# Binding the strands and loops of a DUF427 protein

The binder covers a patch of strands, loops and helix on its target, a DUF427 domain-containing protein from Mesorhizobium. The strands offer small and nonpolar side chains, while the loops and helix present several acidic residues around a tyrosine.

Target sequence: MQASGAISTHHAGQLAIEPFAGTVTVRFSDAIVAATERAKVLQEEGHEPVFYIPFEDIYFDLFEKTNTTSRSPLKGTASYWRVHAVGSSADDVMWAYETPETAARPIARHGAFDPEKARIDAEPAEDRRHTPHVPE

The starting design, a helical minibinder of 69 residues: SPEAEFIRVLRSLFEQLGLEEEFEELIKSGNYPLEVFEVLSRYATDPEGLAIFIRFLREDNRYKAELAQ

The two are predicted to dock like this:
């Protein structure tokens, strides 16, 4: 039997995708454009964690797909959407991997939001007030 | 019909917020798609209101998926 330490020392480009126990709300221009109790958190080495929200919990009436795309070797090709709400708009505020690579399949049919363009609030399920018990 | 079922769901959501009369006025006006979103979003200020809003989002998505068939 091979020594497990030598074989399991690393996998380049690791992704971890876990359910988030709590509520995530996304606001643009004071309108709630997405809200879910079933978000996932994607963690990629060298990147900030990203919330992914199921499509069924996004109000797509406010969104229009753009021609912007980007490519991630681990996740696939992302499509982008602009948002229109309350007389304001922002390009490429949301993205999704519509045909994700194998490692990213758990975020299929989930959208993520640019925190510089939309306000993302996460409330852990175990905390009725905002206290920093997560991620313990 | 799919629309009648969707309207029944929306009515129930407004009733949970105590907004029965407001809902009936929205339906009579014919502006219910946008006005429903705006009202429910406005009342999503606590956990119960937010849960109602999340149910609205899911039912709206389900209704639109049924229309696309």
């Amino acid at each position: 039997m091979q020594a497990s330490g030598a074989i399991s020392t690393h996998h380049a480009g690791q992704l971890a995708i876990e359910p988030f126990a709590g509520t995530v709300t996304v606001r643009f221009s004071d309108a709630i454009v997405a809200a879910t109790e079933r978000a996932k958190v994607l963690q990629e080495e060298g990147h900030e964690p990203v919330f992914y929200i199921p499509f069924e919990d996004i109000y797509f009436d406010l969104f229009e797909k753009t021609n912007t795309t980007s490519r991630s070797p681990l996740k696939g090709t992302a499509s982008y959407w602009r948002v229109h709400a309350v007389g304001s708009s922002a390009d490429d505020v949301m993205w999704a991997y519509e045909t994700p690579e194998t490692a990213a399949r758990p975020i299929a049919r989930h959208g993520a939001f640019d925190p510089e363009k939309a306000r993302i609030d996460a409330e852990p399920a175990e905390d009725r007030r905002h206290t920093p018990h997560v991620p313990e | 019909s799919p629309e009648a079922e969707f309207i029944r769901v929306l009515r129930s959501l407004f009733e949970q917020l105590g907004l029965e009369e407001e809902f009936e006025e929205l339906i009579k006006s014919g502006n219910y798609p946008l006005e429903v979103f705006e009202v429910l979003s406005r009342y999503a200020t606590d956990p119960e209101g937010l849960a109602i809003f999340i149910r609205f989002l899911r039912e709206d998505n389900r209704y639109k998926a049924e229309l696309a068939q």

All structures and binding outcomes here come from computation rather than measurement. Each mutant is made from the running best, initially the starting design, and compared with it.

## The fourth helix against the strands and loops

The first mutant has proline in place of the binder's Ile54, which rests against target Ala35, Thr36 and Glu37. Relative to the running best, proline is predicted to be very detrimental to binding. No reliable bound arrangement emerges, probably because proline, lacking a backbone amide hydrogen, disrupts the helix.

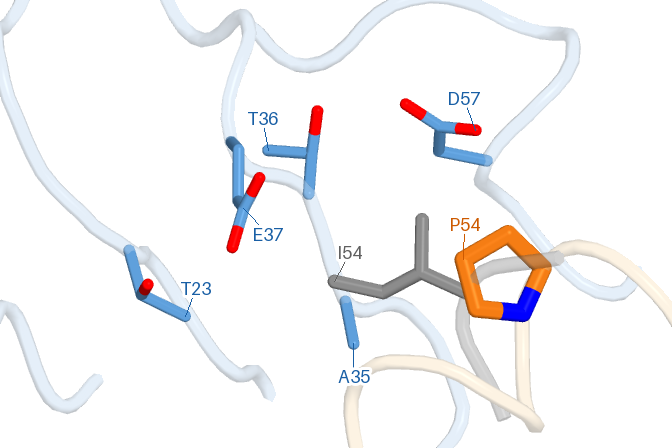
Proline (orange) in place of Ile54 (gray), with target residues including Ala35, Thr36 and Glu37 in blue. Dashes in these pictures mark polar contacts in a single prediction; some don't hold up in repeat predictions, and the text doesn't count them.

Next comes histidine in place of the binder's Leu50, which touches target Thr23. In brief, the prediction is much worse. The binder's placement becomes uncertain, and a polar ring may be a poor substitute for leucine against threonine's methyl group.

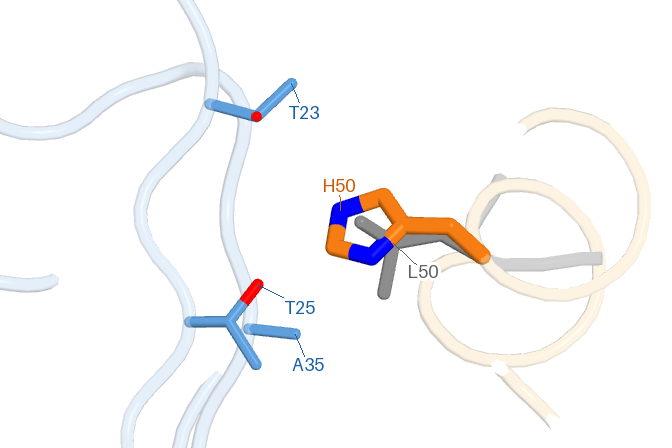
Histidine in place of Leu50, with target Thr23, Thr25 and Ala35.

Glutamine in place of the binder's Asn61 lengthens a side chain lying against target Glu56. The substitution is expected to make the design a far poorer binder. The complex cannot be modelled with confidence. Since the amide is retained, its extra reach is the likely problem.

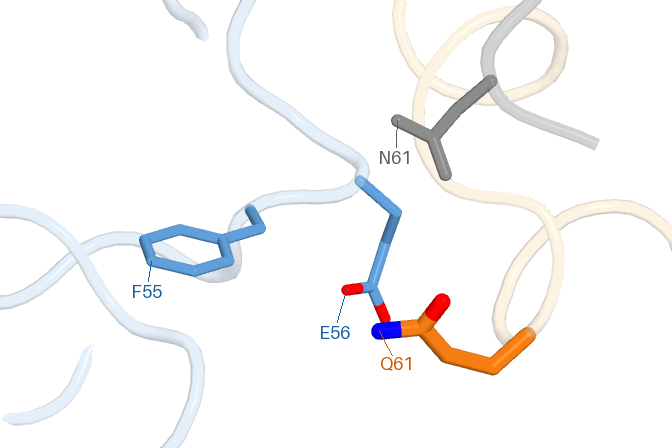
Glutamine in place of Asn61, overlaid on the earlier design's pose, with target Phe55 and Glu56.

Methionine in place of the binder's Phe53 removes a ring that leans on target Ile32. For this mutant, computed binding is much lower. Methionine still reaches Ile32, so the contacts alone do not explain the loss. Perhaps a flexible chain covers it less well than a flat ring.

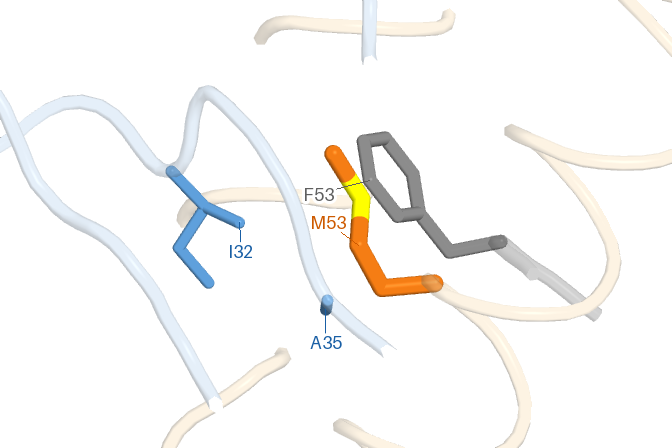
Methionine in place of Phe53, with target Ile32 and Ala35.

## Around the target's Tyr59 and Asp61

In the binder's third helix, leucine in place of Phe37 alters a contact with target Tyr59 and Leu62. The predicted effect is to weaken binding sharply. No clear binding mode results, and the smaller leucine may fail to fill the space beside Tyr59.

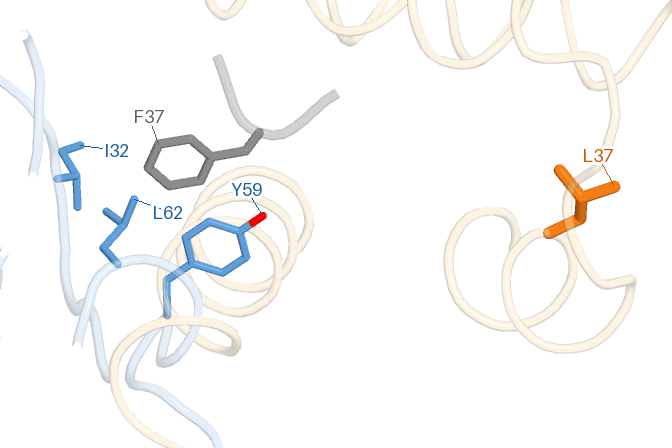
Leucine in place of Phe37, overlaid on the earlier pose, with target Ile32, Tyr59 and Leu62.

Glutamate in place of the binder's Asp60 extends an acid that sits near target Asp61, itself negative. The computed verdict is a large setback. The bound geometry is left in doubt, but a longer side chain could bring the like charges closer.

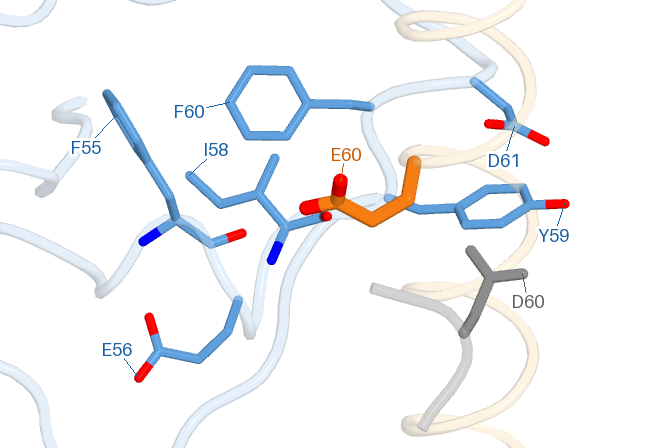
Glutamate in place of Asp60, overlaid on the earlier pose, with target residues including Tyr59, Phe60 and Asp61.

Now consider asparagine in place of the binder's Lys64, which forms a salt bridge with target Asp61. This is expected to be highly detrimental to binding. Asparagine hydrogen bonds to Asp61 instead, which suggests that a neutral partner cannot stand in for the positive charge.

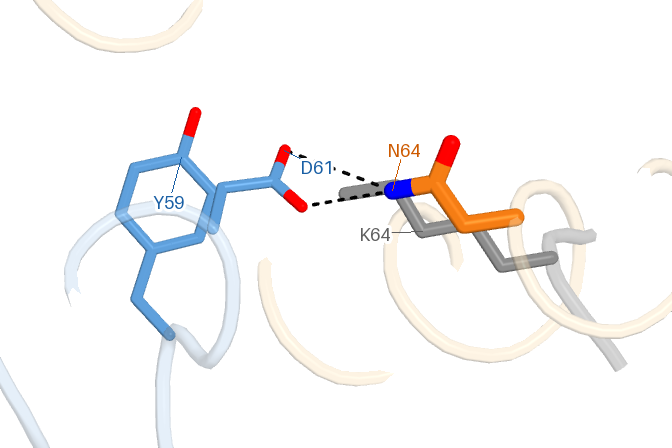
Asparagine in place of Lys64, with target Tyr59 and Asp61.

## The strand surface and the acidic loop

Leucine in place of the binder's Phe53 exchanges the ring on target Ile32 for a branched side chain. The modelled outcome, simply put, is far worse. The binder finds no convincing position, and taken with methionine, this implies that hydrophobicity alone is not enough.

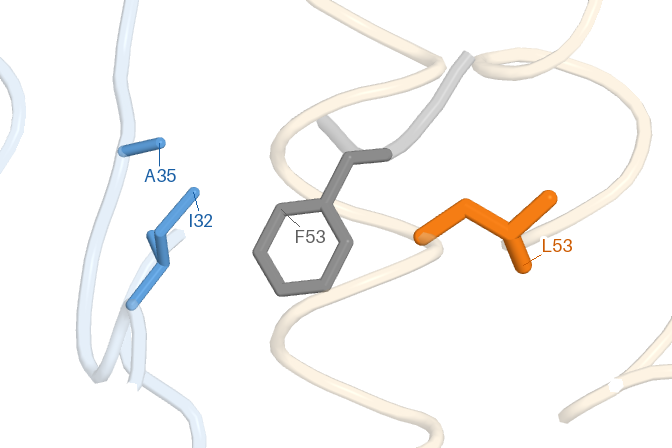
Leucine in place of Phe53, overlaid on the earlier pose, with target Ile32 and Ala35.

Another mutant has phenylalanine in place of the binder's Leu57, which nestles among target Ala34, Ala35, Asp57 and Tyr59. This makes the design a much poorer binder in the prediction. No dependable complex is obtained, plausibly because the hollow is too tight for a ring.

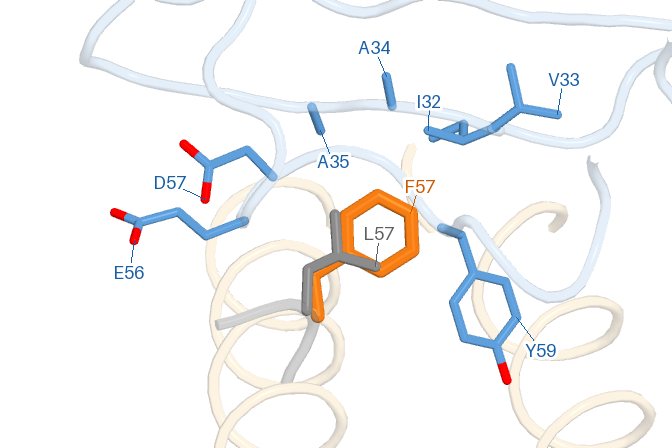
Phenylalanine in place of Leu57, with target residues including Ala34, Ala35, Asp57 and Tyr59.

Take tyrosine in place of the binder's Arg58, which forms salt bridges with target Glu56 and Asp57, lies against the latter, and sits near the positive target Arg38. Here, predicted binding is far lower. The docking is unresolved, and the likely cost is the lost charge pairing.

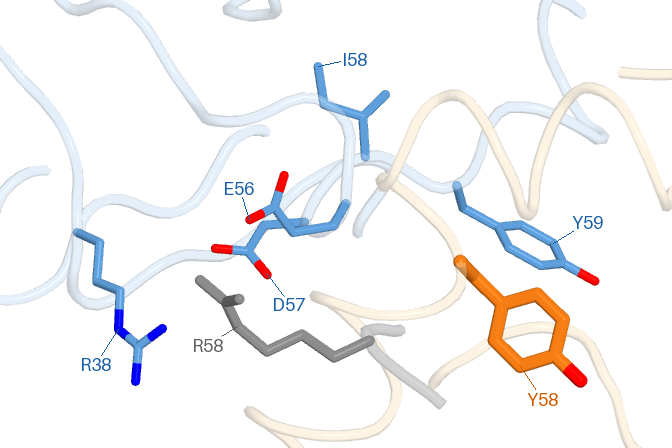
Tyrosine in place of Arg58, overlaid on the earlier pose, with target residues including Arg38, Glu56 and Asp57.

Tryptophan in place of the binder's Phe53 enlarges the ring that meets target Ile32. It is computed to weaken binding greatly. Its contacts cannot be assigned reliably. With flexible, branched and larger replacements all losing, the site appears to select phenylalanine's particular shape.

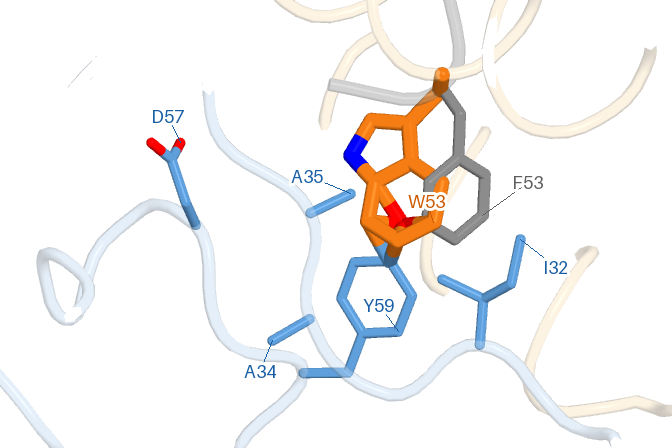
Tryptophan in place of Phe53, with target residues including Ile32, Ala34 and Ala35.

Aspartate in place of the binder's Arg58 reverses the charge facing target Glu56 and Asp57. In summary, the prediction is a major setback. No trustworthy arrangement appears. Losing the salt bridges and facing two acids presumably outweighs any attraction to target Arg38.

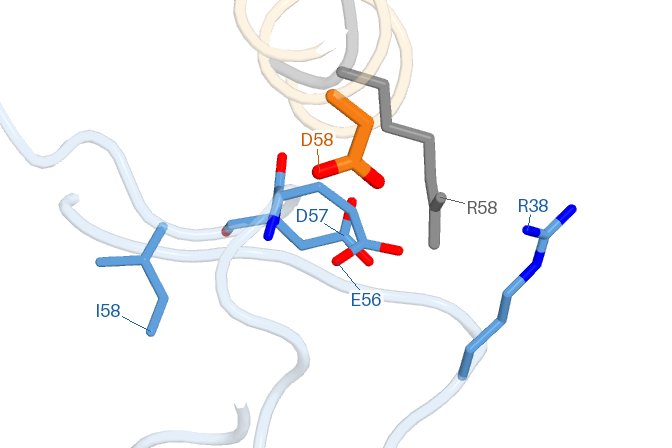
Aspartate in place of Arg58, overlaid on the earlier pose, with target residues including Arg38, Glu56 and Asp57.

Glutamine in place of the binder's Arg58 offers those same target acids a neutral hydrogen bond donor. It is predicted to harm binding severely. The binder's orientation is again unsure, and all three replacements point to a need for positive charge here.

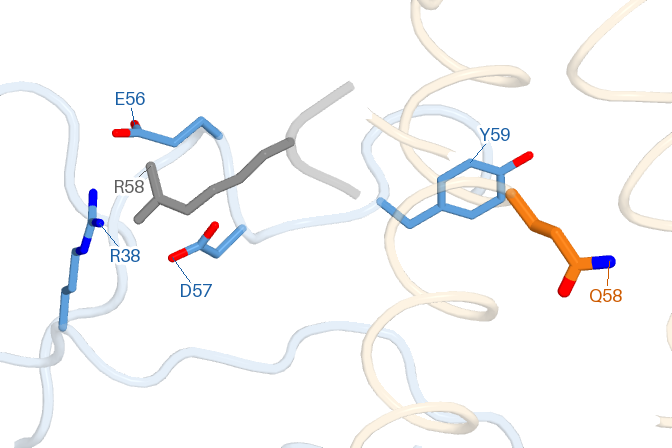
Glutamine in place of Arg58, overlaid on the earlier pose, with target residues including Arg38, Glu56 and Asp57.

Glutamine in place of the binder's Leu50 brings an amide to the contact with target Thr23. In short, the expected result is much worse. No well-defined complex emerges. As with histidine, a polar group seems ill suited to this spot.

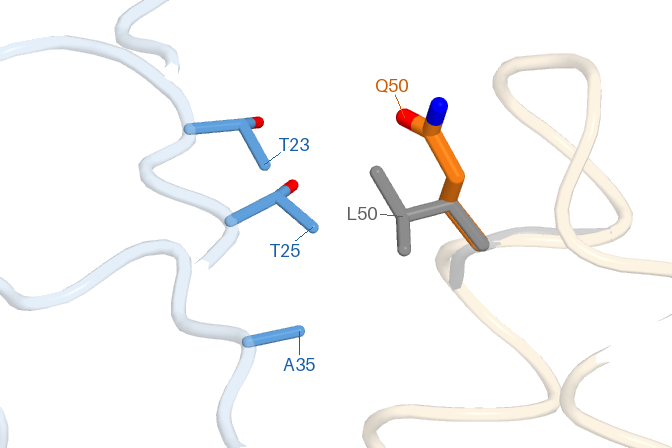
Glutamine in place of Leu50, with target Thr23, Thr25 and Ala35.

## The binder's third helix

Histidine in place of the binder's Leu34 changes a residue with no consistent target contact. Relative to the running best, it is predicted to make the design a better binder. Histidine makes no lasting contact either, so the contacts do not explain the gain, though an indirect effect on helix packing is possible. This mutant becomes the running best.

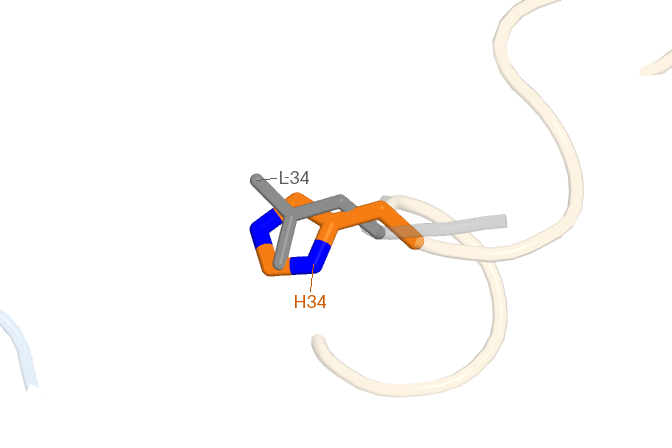
Histidine in place of Leu34, with no target residue near enough to draw.

With His34 retained, tyrosine in place of the binder's Phe37 adds a hydroxyl to the ring touching target Tyr59 and Leu62. For this mutant, modelled binding is higher. Tyrosine keeps the contact with Tyr59, loses that with Leu62, and hydrogen bonds to the backbone of target Ile32. It probably gains a polar anchor while preserving the ring that leucine lacks. The substitution is kept.

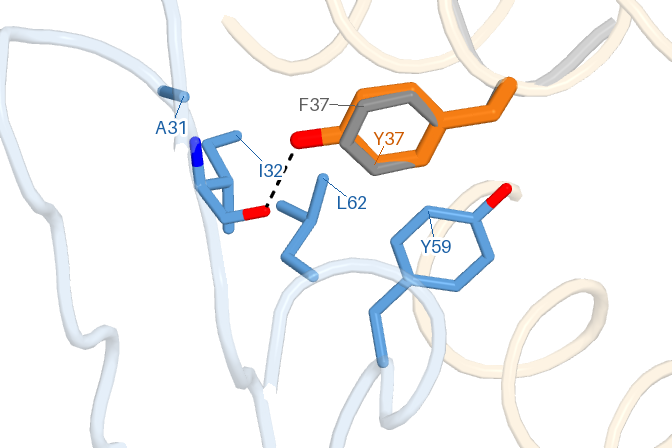
Tyrosine in place of Phe37, with target Ala31, Ile32, Tyr59 and Leu62.

## The whole interface

The best design overall carries His34 and Tyr37 and is predicted to bind far better than the start, with a confidently modelled interface.

Its sequence: SPEAEFIRVLRSLFEQLGLEEEFEELIKSGNYPHEVYEVLSRYATDPEGLAIFIRFLREDNRYKAELAQ

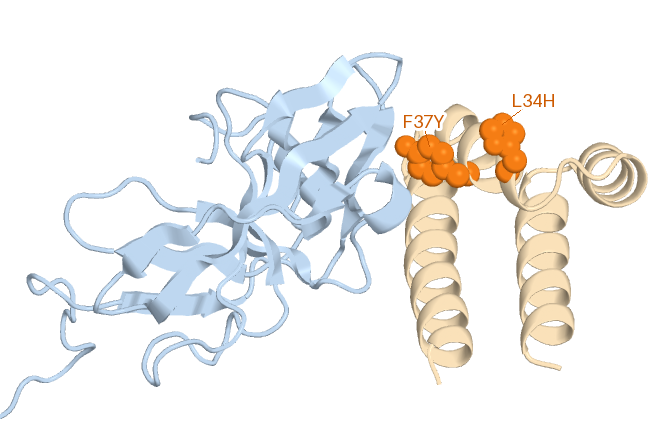
The final complex, with the target pale blue, the binder pale orange and the substituted side chains as orange spheres.

The predictions favor a closely fitted nonpolar face on the binder's fourth helix: Leu50 on target Thr23, Phe53 on target Ile32, Ile54 across target Ala35 to Glu37, and Leu57 between the target's alanines and Tyr59. The binder's Phe56 also touches that tyrosine, though no mutant tests it.

Along the acidic stretch, they favor positive charge at binder positions 58 and 64, which pair with target Asp57 and Asp61 respectively in the final model. Short side chains are preferred at binder Asp60 and Asn61, the latter now hydrogen bonding to the backbone of target Glu56 and Ile58. On the binder's third helix, they favor a hydrogen-bonding aromatic ring at 37 and, for unclear reasons, histidine at 34.

By the same predictions, a binder should avoid proline at 54, polar residues at 50, resized side chains at 53 and 57, longer ones at 60 and 61, and loss of the ring at 37 or of the positive charge at 58 or 64.